# Editing an antibody Fv against a Tenacibaculum ACB domain-containing protein

The target is an ACB domain-containing protein from Tenacibaculum: MIIPENLNTAFENAFEKVSKVRFEMAPDIRLQFYAYYKQATSGDNFAHNRESNVISAFKFNAWMQLKGMPAKEAKKAYIELANNVLTKNKNQ

The starting Fv, numbered sequentially along each chain, is: VH: EVKLEESGGGLVQPGGSMKLSCVASGITFKNAFMSWVRQSPEKGLEWVAEIRSDAFNYATHYAASVKGRFTISRDDSKSSVYLQMNNLRPEDTGIYYCTTVQGFRPFVFYWGQGTSLTVSS VL: DIVLTQSPASLAVSLGQRATISCRASESLIIEGITFLNWFQQRPGQPPKLLIYAASWLRSGVPARFSGSGSGTDFSLNIHPMEEDDTAMYFCQQRKDSSSTFGGGTKLEIK

The two are predicted to dock like this:
Amino acid sequence: MIIPENLNTAFENAFEKVSKVRFEMAPDIRLQFYAYYKQATSGDNFAHNRESNVISAFKFNAWMQLKGMPAKEAKKAYIELANNVLTKNKNQ
Amino acid sequence: EVKLEESGGGLVQPGGSMKLSCVASGITFKNAFMSWVRQSPEKGLEWVAEIRSDAFNYATHYAASVKGRFTISRDDSKSSVYLQMNNLRPEDTGIYYCTTVQGFRPFVFYWGQGTSLTVSS
Amino acid sequence: DIVLTQSPASLAVSLGQRATISCRASESLIIEGITFLNWFQQRPGQPPKLLIYAASWLRSGVPARFSGSGSGTDFSLNIHPMEEDDTAMYFCQQRKDSSSTFGGGTKLEIK
């Protein structure tokens, strides 16, 4: 299945905008961005984690939760989350 | 909606054994970290044990007060977590809660309704 | 183990006023810019219910009159304005490591 060029551009633009965020973001929102990005760019998480600290375990587990999600859907989810966060903060 | 239902509590004599069960729904259980927390008037809320997911090789951790006496286990096919409690002492008396964190929202901590354990002569 | 010390143990607050509950940790609760401190409400006969996570973030569905603040070791839960439904026990919890610990609790009631 071919991912449309405008989706890839929209995803890259969303990623750049989120990377430039100056306001504080809830840690579960930051974790969701991480998980969608990893699923979109790296696919399913197949590795077993050797636990080091709690945030590493949370990152690993959040990405694992998306197993089976196609890259197209992960990109859409990332963009949707970015739009919600950036629009909400812009209006505040 | 996440729902956790504990069972198996009751009255037991010192030195006895009891096994608690918890059935979870509304989560992807195989990815969940499962824990037991107990509550008593004397000690308040006290974490007891944790078991992690298959991705973490089902790693377990125990409070010092129960280590060697309690065993946490899980059955992912039944969406269930268990606490085997041996050599029970009066200080183990309390309400035992099954708890979990959801994979995407690991900062949001969910609780069951609790099951009561009384260790008394 | 990380020790959490809550104060006061008991607090009576007039309807409509501000209630403040403190929690102090024996070590910093920050990992990678995230503060691993939660606040729970427990009404009689019920399990604890999450109010605030990561020191200051309100759980969805919790009224805005609840707020959390604090540094790496010193934290506060504020309730303003105090309402009758807020009569309960309140606990802080750390999740920095797997041996999660709780504060001793604060009983809050209407004066």

Every structure and outcome here reflects a computed view of the interface, not a laboratory measurement.

## Heavy-chain Phe56Asn

Adding heavy-chain Phe56Asn, in CDR-H2, is predicted to tighten binding. The phenylalanine rests against target Asn49, Ala57, Phe60 and Asn61. Asparagine stays against target Ala57 and hydrogen-bonds to its backbone and to target Asn49, while heavy-chain Arg52 gains a bond to the backbone of target Ser52. A small amide probably suits this partly polar patch better than a ring. The edit is carried forward into the running best.

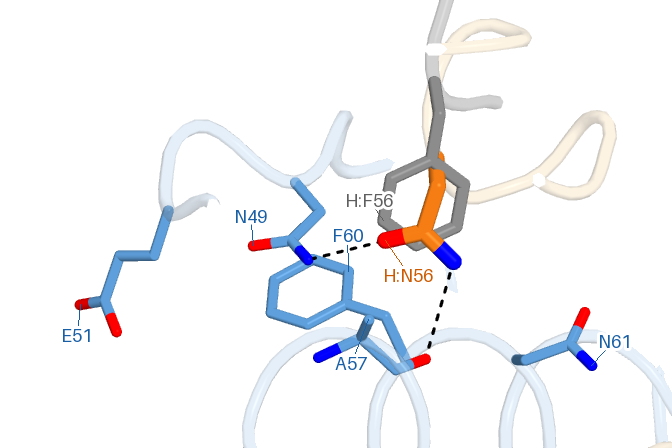
Heavy-chain Phe56Asn near target Asn49, Ala57 and Asn61, with the old side chain gray, the new one orange and target residues blue. Only one of the repeated predictions is pictured each time, with dashes for its possible hydrogen bonds; the text counts only contacts that most of the models share.

## Light-chain Glu32Trp

In the light-chain Glu32Trp variant, the modelled interaction is weakened. This CDR-L1 glutamate forms a salt bridge with target Lys59. Tryptophan lies against target Arg30, Ile55 and Lys59, but its larger surface apparently cannot replace the charge pair.

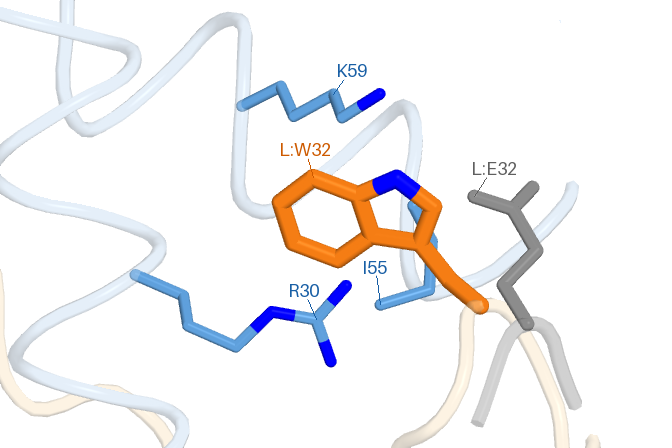
Light-chain Glu32Trp beside target Arg30, Ile55 and Lys59.

## Light-chain Tyr53Phe

The light-chain Tyr53Phe variant is predicted to engage the target less strongly than the running best. At this framework position, either ring contacts target Pro27 and Asp28, but only tyrosine hydrogen-bonds to the aspartate. The missing hydroxyl is the likely cost.

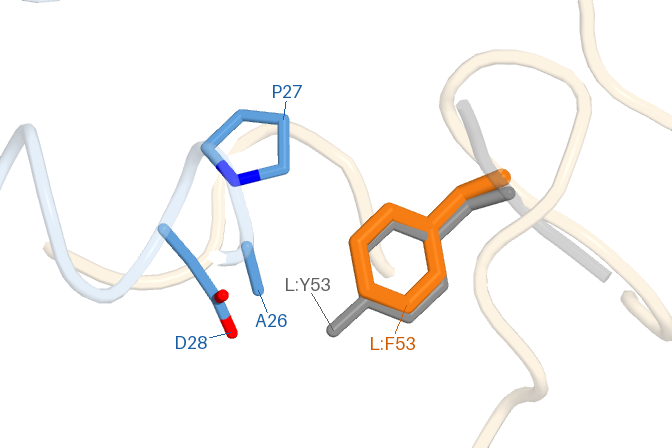
Light-chain Tyr53Phe beside target Ala26, Pro27 and Asp28.

## Heavy-chain Asn31Ser

Adding heavy-chain Asn31Ser, in CDR-H1, is expected to leave binding about the same. The backbone hydrogen bond to target Asn61 and the contact with target Gln65 both survive, which may explain the tolerance. A new bond to that glutamine brings no clear benefit, so asparagine stays.

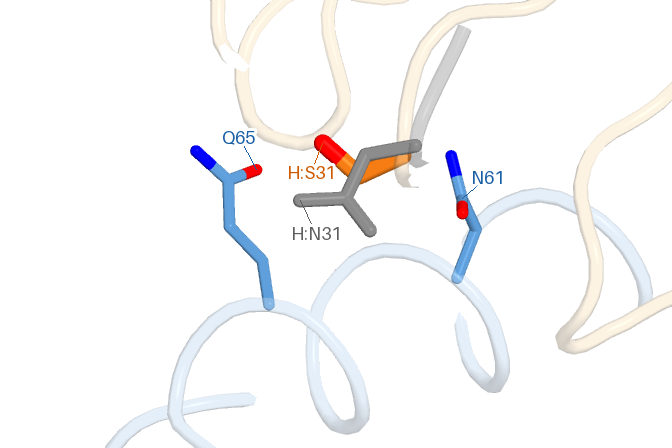
Heavy-chain Asn31Ser beside target Asn61 and Gln65.

## Heavy-chain Gly103Trp + Phe104His + Phe107Tyr

With heavy-chain Gly103Trp + Phe104His + Phe107Tyr, all in CDR-H3, the predicted interaction weakens. Tryptophan reaches target Pro27, Asp28, Leu31 and Phe58, while heavy-chain Pro106 loses the latter two. Histidine trades packing against target Gln32, Ala35, Ala62, Gln65 and Leu66 for a hydrogen bond to Gln65, and tyrosine gives up target Pro27 and Phe58. The loop's hydrophobic fit seems disrupted, though no single edit can be blamed.

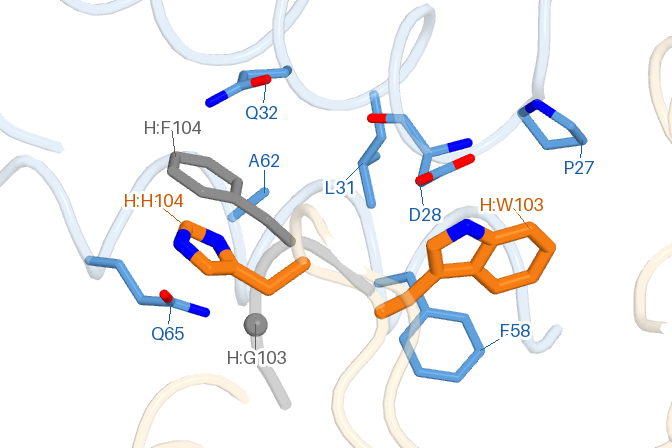
Heavy-chain Gly103Trp + Phe104His among target Pro27, Leu31, Gln32, Phe58 and Gln65.

## Heavy-chain Ala55Leu

The heavy-chain Ala55Leu variant is predicted to engage the target far less strongly than the running best. Both residues touch target Met64 from CDR-H2, but heavy-chain Asn31 and Ser53 lose their hydrogen bonds to target Asn61, and heavy-chain Arg52 leaves target Ala57. Leucine's bulk may push its neighbours out of position.

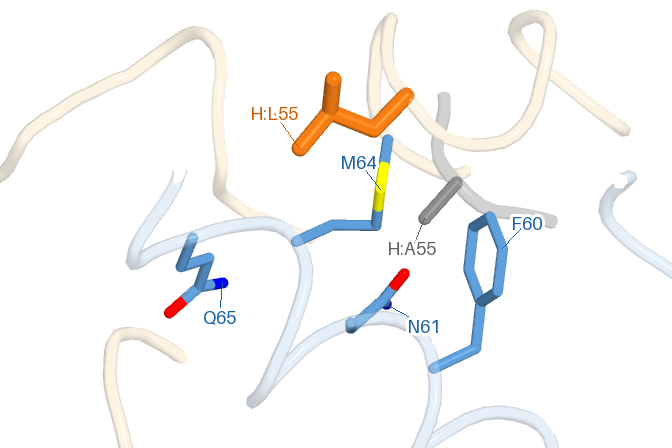
Heavy-chain Ala55Leu beside target Phe60, Asn61, Met64 and Gln65.

## Heavy-chain Lys30Arg + Arg52Leu + Pro106Glu

Adding heavy-chain Lys30Arg + Arg52Leu + Pro106Glu makes little difference to predicted binding. Neither side chain at position 30 holds a lasting target contact. Leucine loses arginine's bond to the backbone of target Ser52, and glutamate loses proline's packing against target Leu31 and Phe58. Heavy-chain Phe104 gains a backbone bond to target Gln32, but the contacts do not fully explain the tolerance. The edits are not retained.

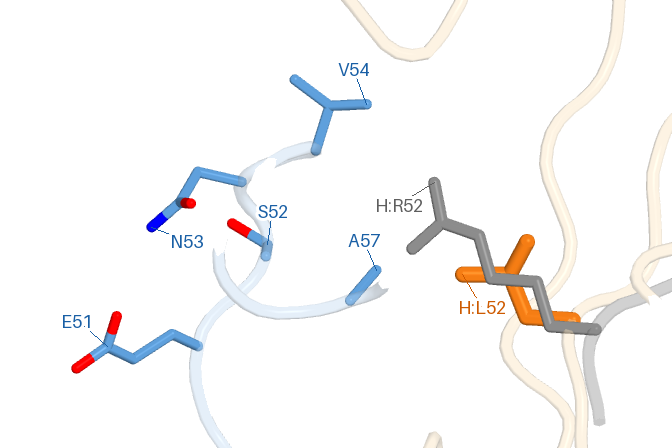
Heavy-chain Arg52Leu near target Glu51, Ser52 and Ala57.

## Heavy-chain Phe104Leu + light-chain Glu32Leu + Ala54Ile

In the heavy-chain Phe104Leu + light-chain Glu32Leu + Ala54Ile variant, the modelled interaction is greatly weakened. The heavy-chain leucine keeps target Gln32 and Ala62 but no longer reaches Ala35 or Leu66. The light-chain leucine forfeits the salt bridge to target Lys59, while isoleucine, like alanine, meets target Pro27. Reduced packing and the lost charge pair may both contribute.

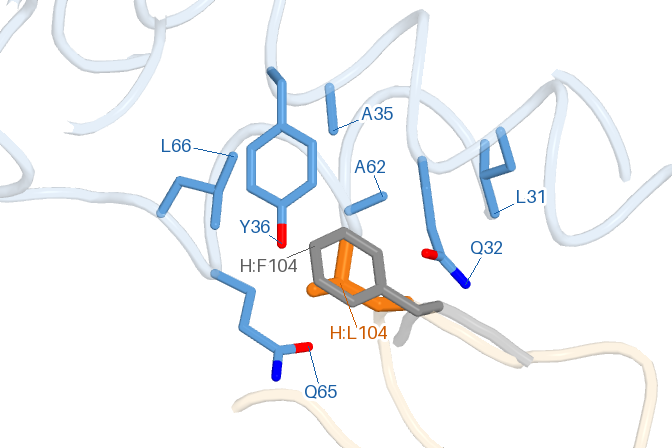
Heavy-chain Phe104Leu among target Gln32, Ala35, Ala62 and Leu66.

## Heavy-chain Gly103Asp + light-chain Tyr53Glu + Ala54Pro

The heavy-chain Gly103Asp + light-chain Tyr53Glu + Ala54Pro variant is expected to bind far less strongly than the running best. Aspartate contacts target Gln65, and proline keeps target Pro27. Glutamate, however, replaces the hydrogen bond to target Asp28 with a nearby like charge. Repulsion is a plausible contributor, although this variant does not isolate it.

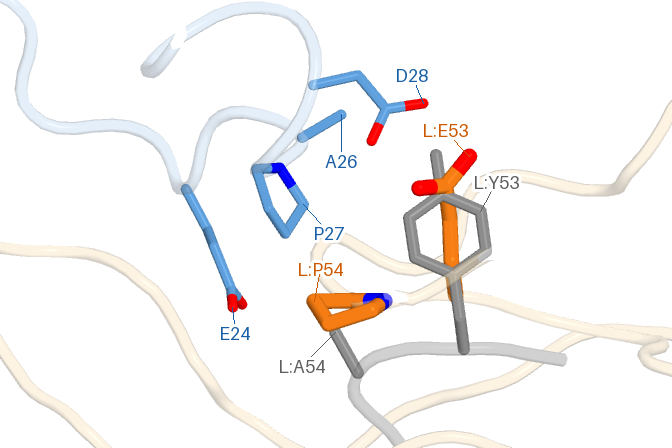
Light-chain Tyr53Glu + Ala54Pro beside target Pro27 and Asp28.

## Heavy-chain Asn56Phe + Phe107Tyr + light-chain Glu32Leu

Adding heavy-chain Asn56Phe + Phe107Tyr + light-chain Glu32Leu is predicted to make binding much weaker. Restoring phenylalanine removes the hydrogen bonds to target Asn49 and Ala57, and leucine again breaks the pairing with target Lys59. Tyrosine here keeps target Pro27 and Phe58, so the polar losses seem the likelier explanation.

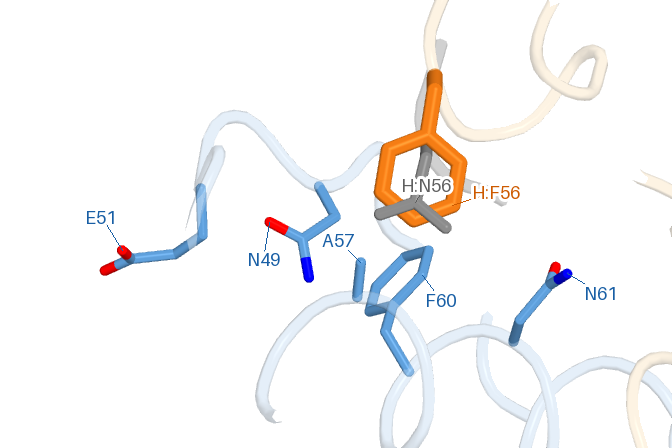
Heavy-chain Asn56Phe near target Asn49, Ala57 and Asn61.

## Heavy-chain Asn31Gln + Asn56Asp + light-chain Arg95Val

With heavy-chain Asn31Gln + Asn56Asp + light-chain Arg95Val, the computed interaction weakens sharply. Glutamine preserves the contacts with target Asn61 and Gln65. Aspartate still bonds to target Asn49 but loses target Ala57, perhaps because it lacks an amide to donate a hydrogen bond to that backbone. Valine, in CDR-L3, gives up target Phe58. Each edit's share is unresolved.

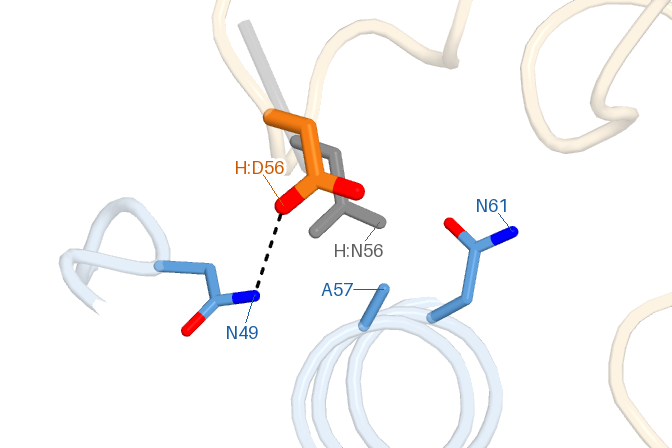
Heavy-chain Asn56Asp near target Asn49, Ala57 and Asn61.

## Heavy-chain Phe33Leu + Ala55Ser + light-chain Glu32Lys

The heavy-chain Phe33Leu + Ala55Ser + light-chain Glu32Lys variant is predicted to engage the target much less strongly than the running best. Leucine loses the CDR-H1 ring's contacts with target Ala57, Phe58 and Asn61, and lysine cannot pair with target Lys59. Serine adds hydrogen bonds to target Asn49 and Asn61, but any benefit appears outweighed.

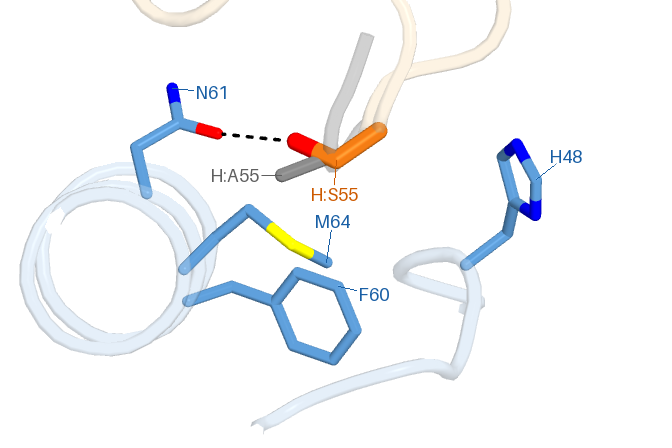
Heavy-chain Ala55Ser among target His48, Phe60, Asn61 and Met64.

## Heavy-chain Asp54Glu + Pro106Met + light-chain Ser56Lys

Adding heavy-chain Asp54Glu + Pro106Met + light-chain Ser56Lys is expected to tighten binding. The original aspartate and serine make no persistent target contacts. Glutamate now forms a backbone hydrogen bond to target His48, and lysine, in CDR-L2, a salt bridge with target Glu24. Methionine keeps target Leu31 and Phe58 and adds Pro27, perhaps because its flexible chain follows this hydrophobic surface. All three edits enter the running best, without individual credit.

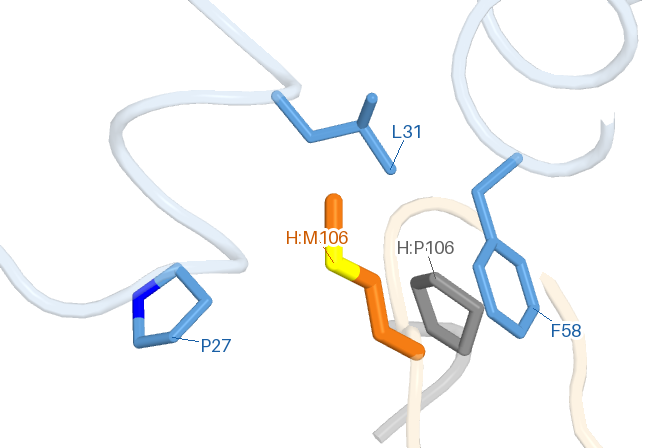
Heavy-chain Pro106Met beside target Pro27, Leu31 and Phe58.

## Light-chain Arg95Ser

In the light-chain Arg95Ser variant, the modelled interaction is essentially preserved. Arginine leans on target Phe58, whereas serine only grazes target Val54. The lost contact seems dispensable, possibly because heavy-chain residues also cover that ring. The running best is unchanged.

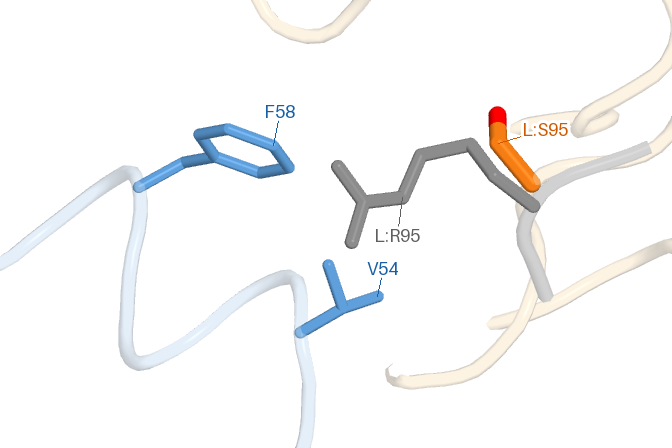
Light-chain Arg95Ser near target Val54 and Phe58.

## Light-chain Lys56Leu

The light-chain Lys56Leu variant is predicted to engage the target about as strongly as the running best. Leucine loses the salt bridge to target Glu24 and finds no replacement. The bridge therefore appears to add little, suggesting that the earlier gain owes more to heavy-chain Asp54Glu, Pro106Met or both. Lysine stays.

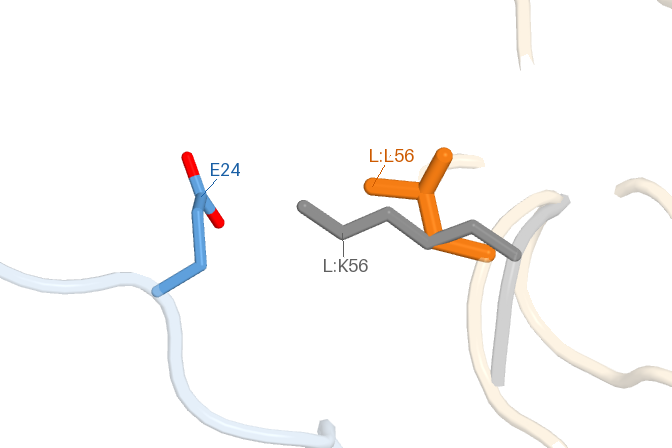
Light-chain Lys56Leu near target Glu24.

## Heavy-chain Asp54Glu + Phe56Asn + Pro106Met + light-chain Ser56Lys

The overall best design carries these four edits. It is predicted to bind far better than the starting Fv, with moderate confidence in the modelled interface.

Its sequence is: VH: EVKLEESGGGLVQPGGSMKLSCVASGITFKNAFMSWVRQSPEKGLEWVAEIRSEANNYATHYAASVKGRFTISRDDSKSSVYLQMNNLRPEDTGIYYCTTVQGFRMFVFYWGQGTSLTVSS VL: DIVLTQSPASLAVSLGQRATISCRASESLIIEGITFLNWFQQRPGQPPKLLIYAAKWLRSGVPARFSGSGSGTDFSLNIHPMEEDDTAMYFCQQRKDSSSTFGGGTKLEIK

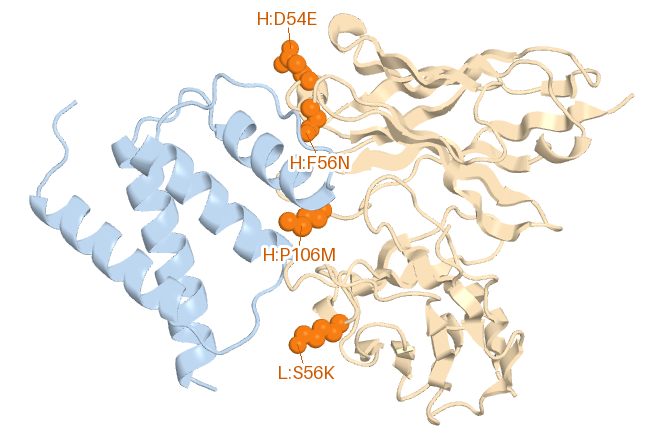
The final complex, with the target pale blue, the binder pale orange and side chains that differ from the start as orange spheres.

The predictions favor a hydrophobic core flanked by specific polar partners. Single edits give the clearest support to an amide at heavy-chain 56, facing target Asn49 and Ala57; a small residue at heavy-chain 55; an acid at light-chain 32, facing target Lys59; and tyrosine at light-chain 53, facing target Asp28. Combined edits suggest, less firmly, keeping heavy-chain Phe33 and Phe104 against the target helices, with Gly103, Met106 and Glu54 on the same chain.

Heavy-chain 31 and light-chain 95 tolerate serine, and light-chain 56 tolerates leucine. The predictions disfavor bulk at heavy-chain 55, losing the light-chain acid at 32 or hydroxyl at 53, and probably shrinking the core rings or placing like charges beside target Asp28 or Lys59.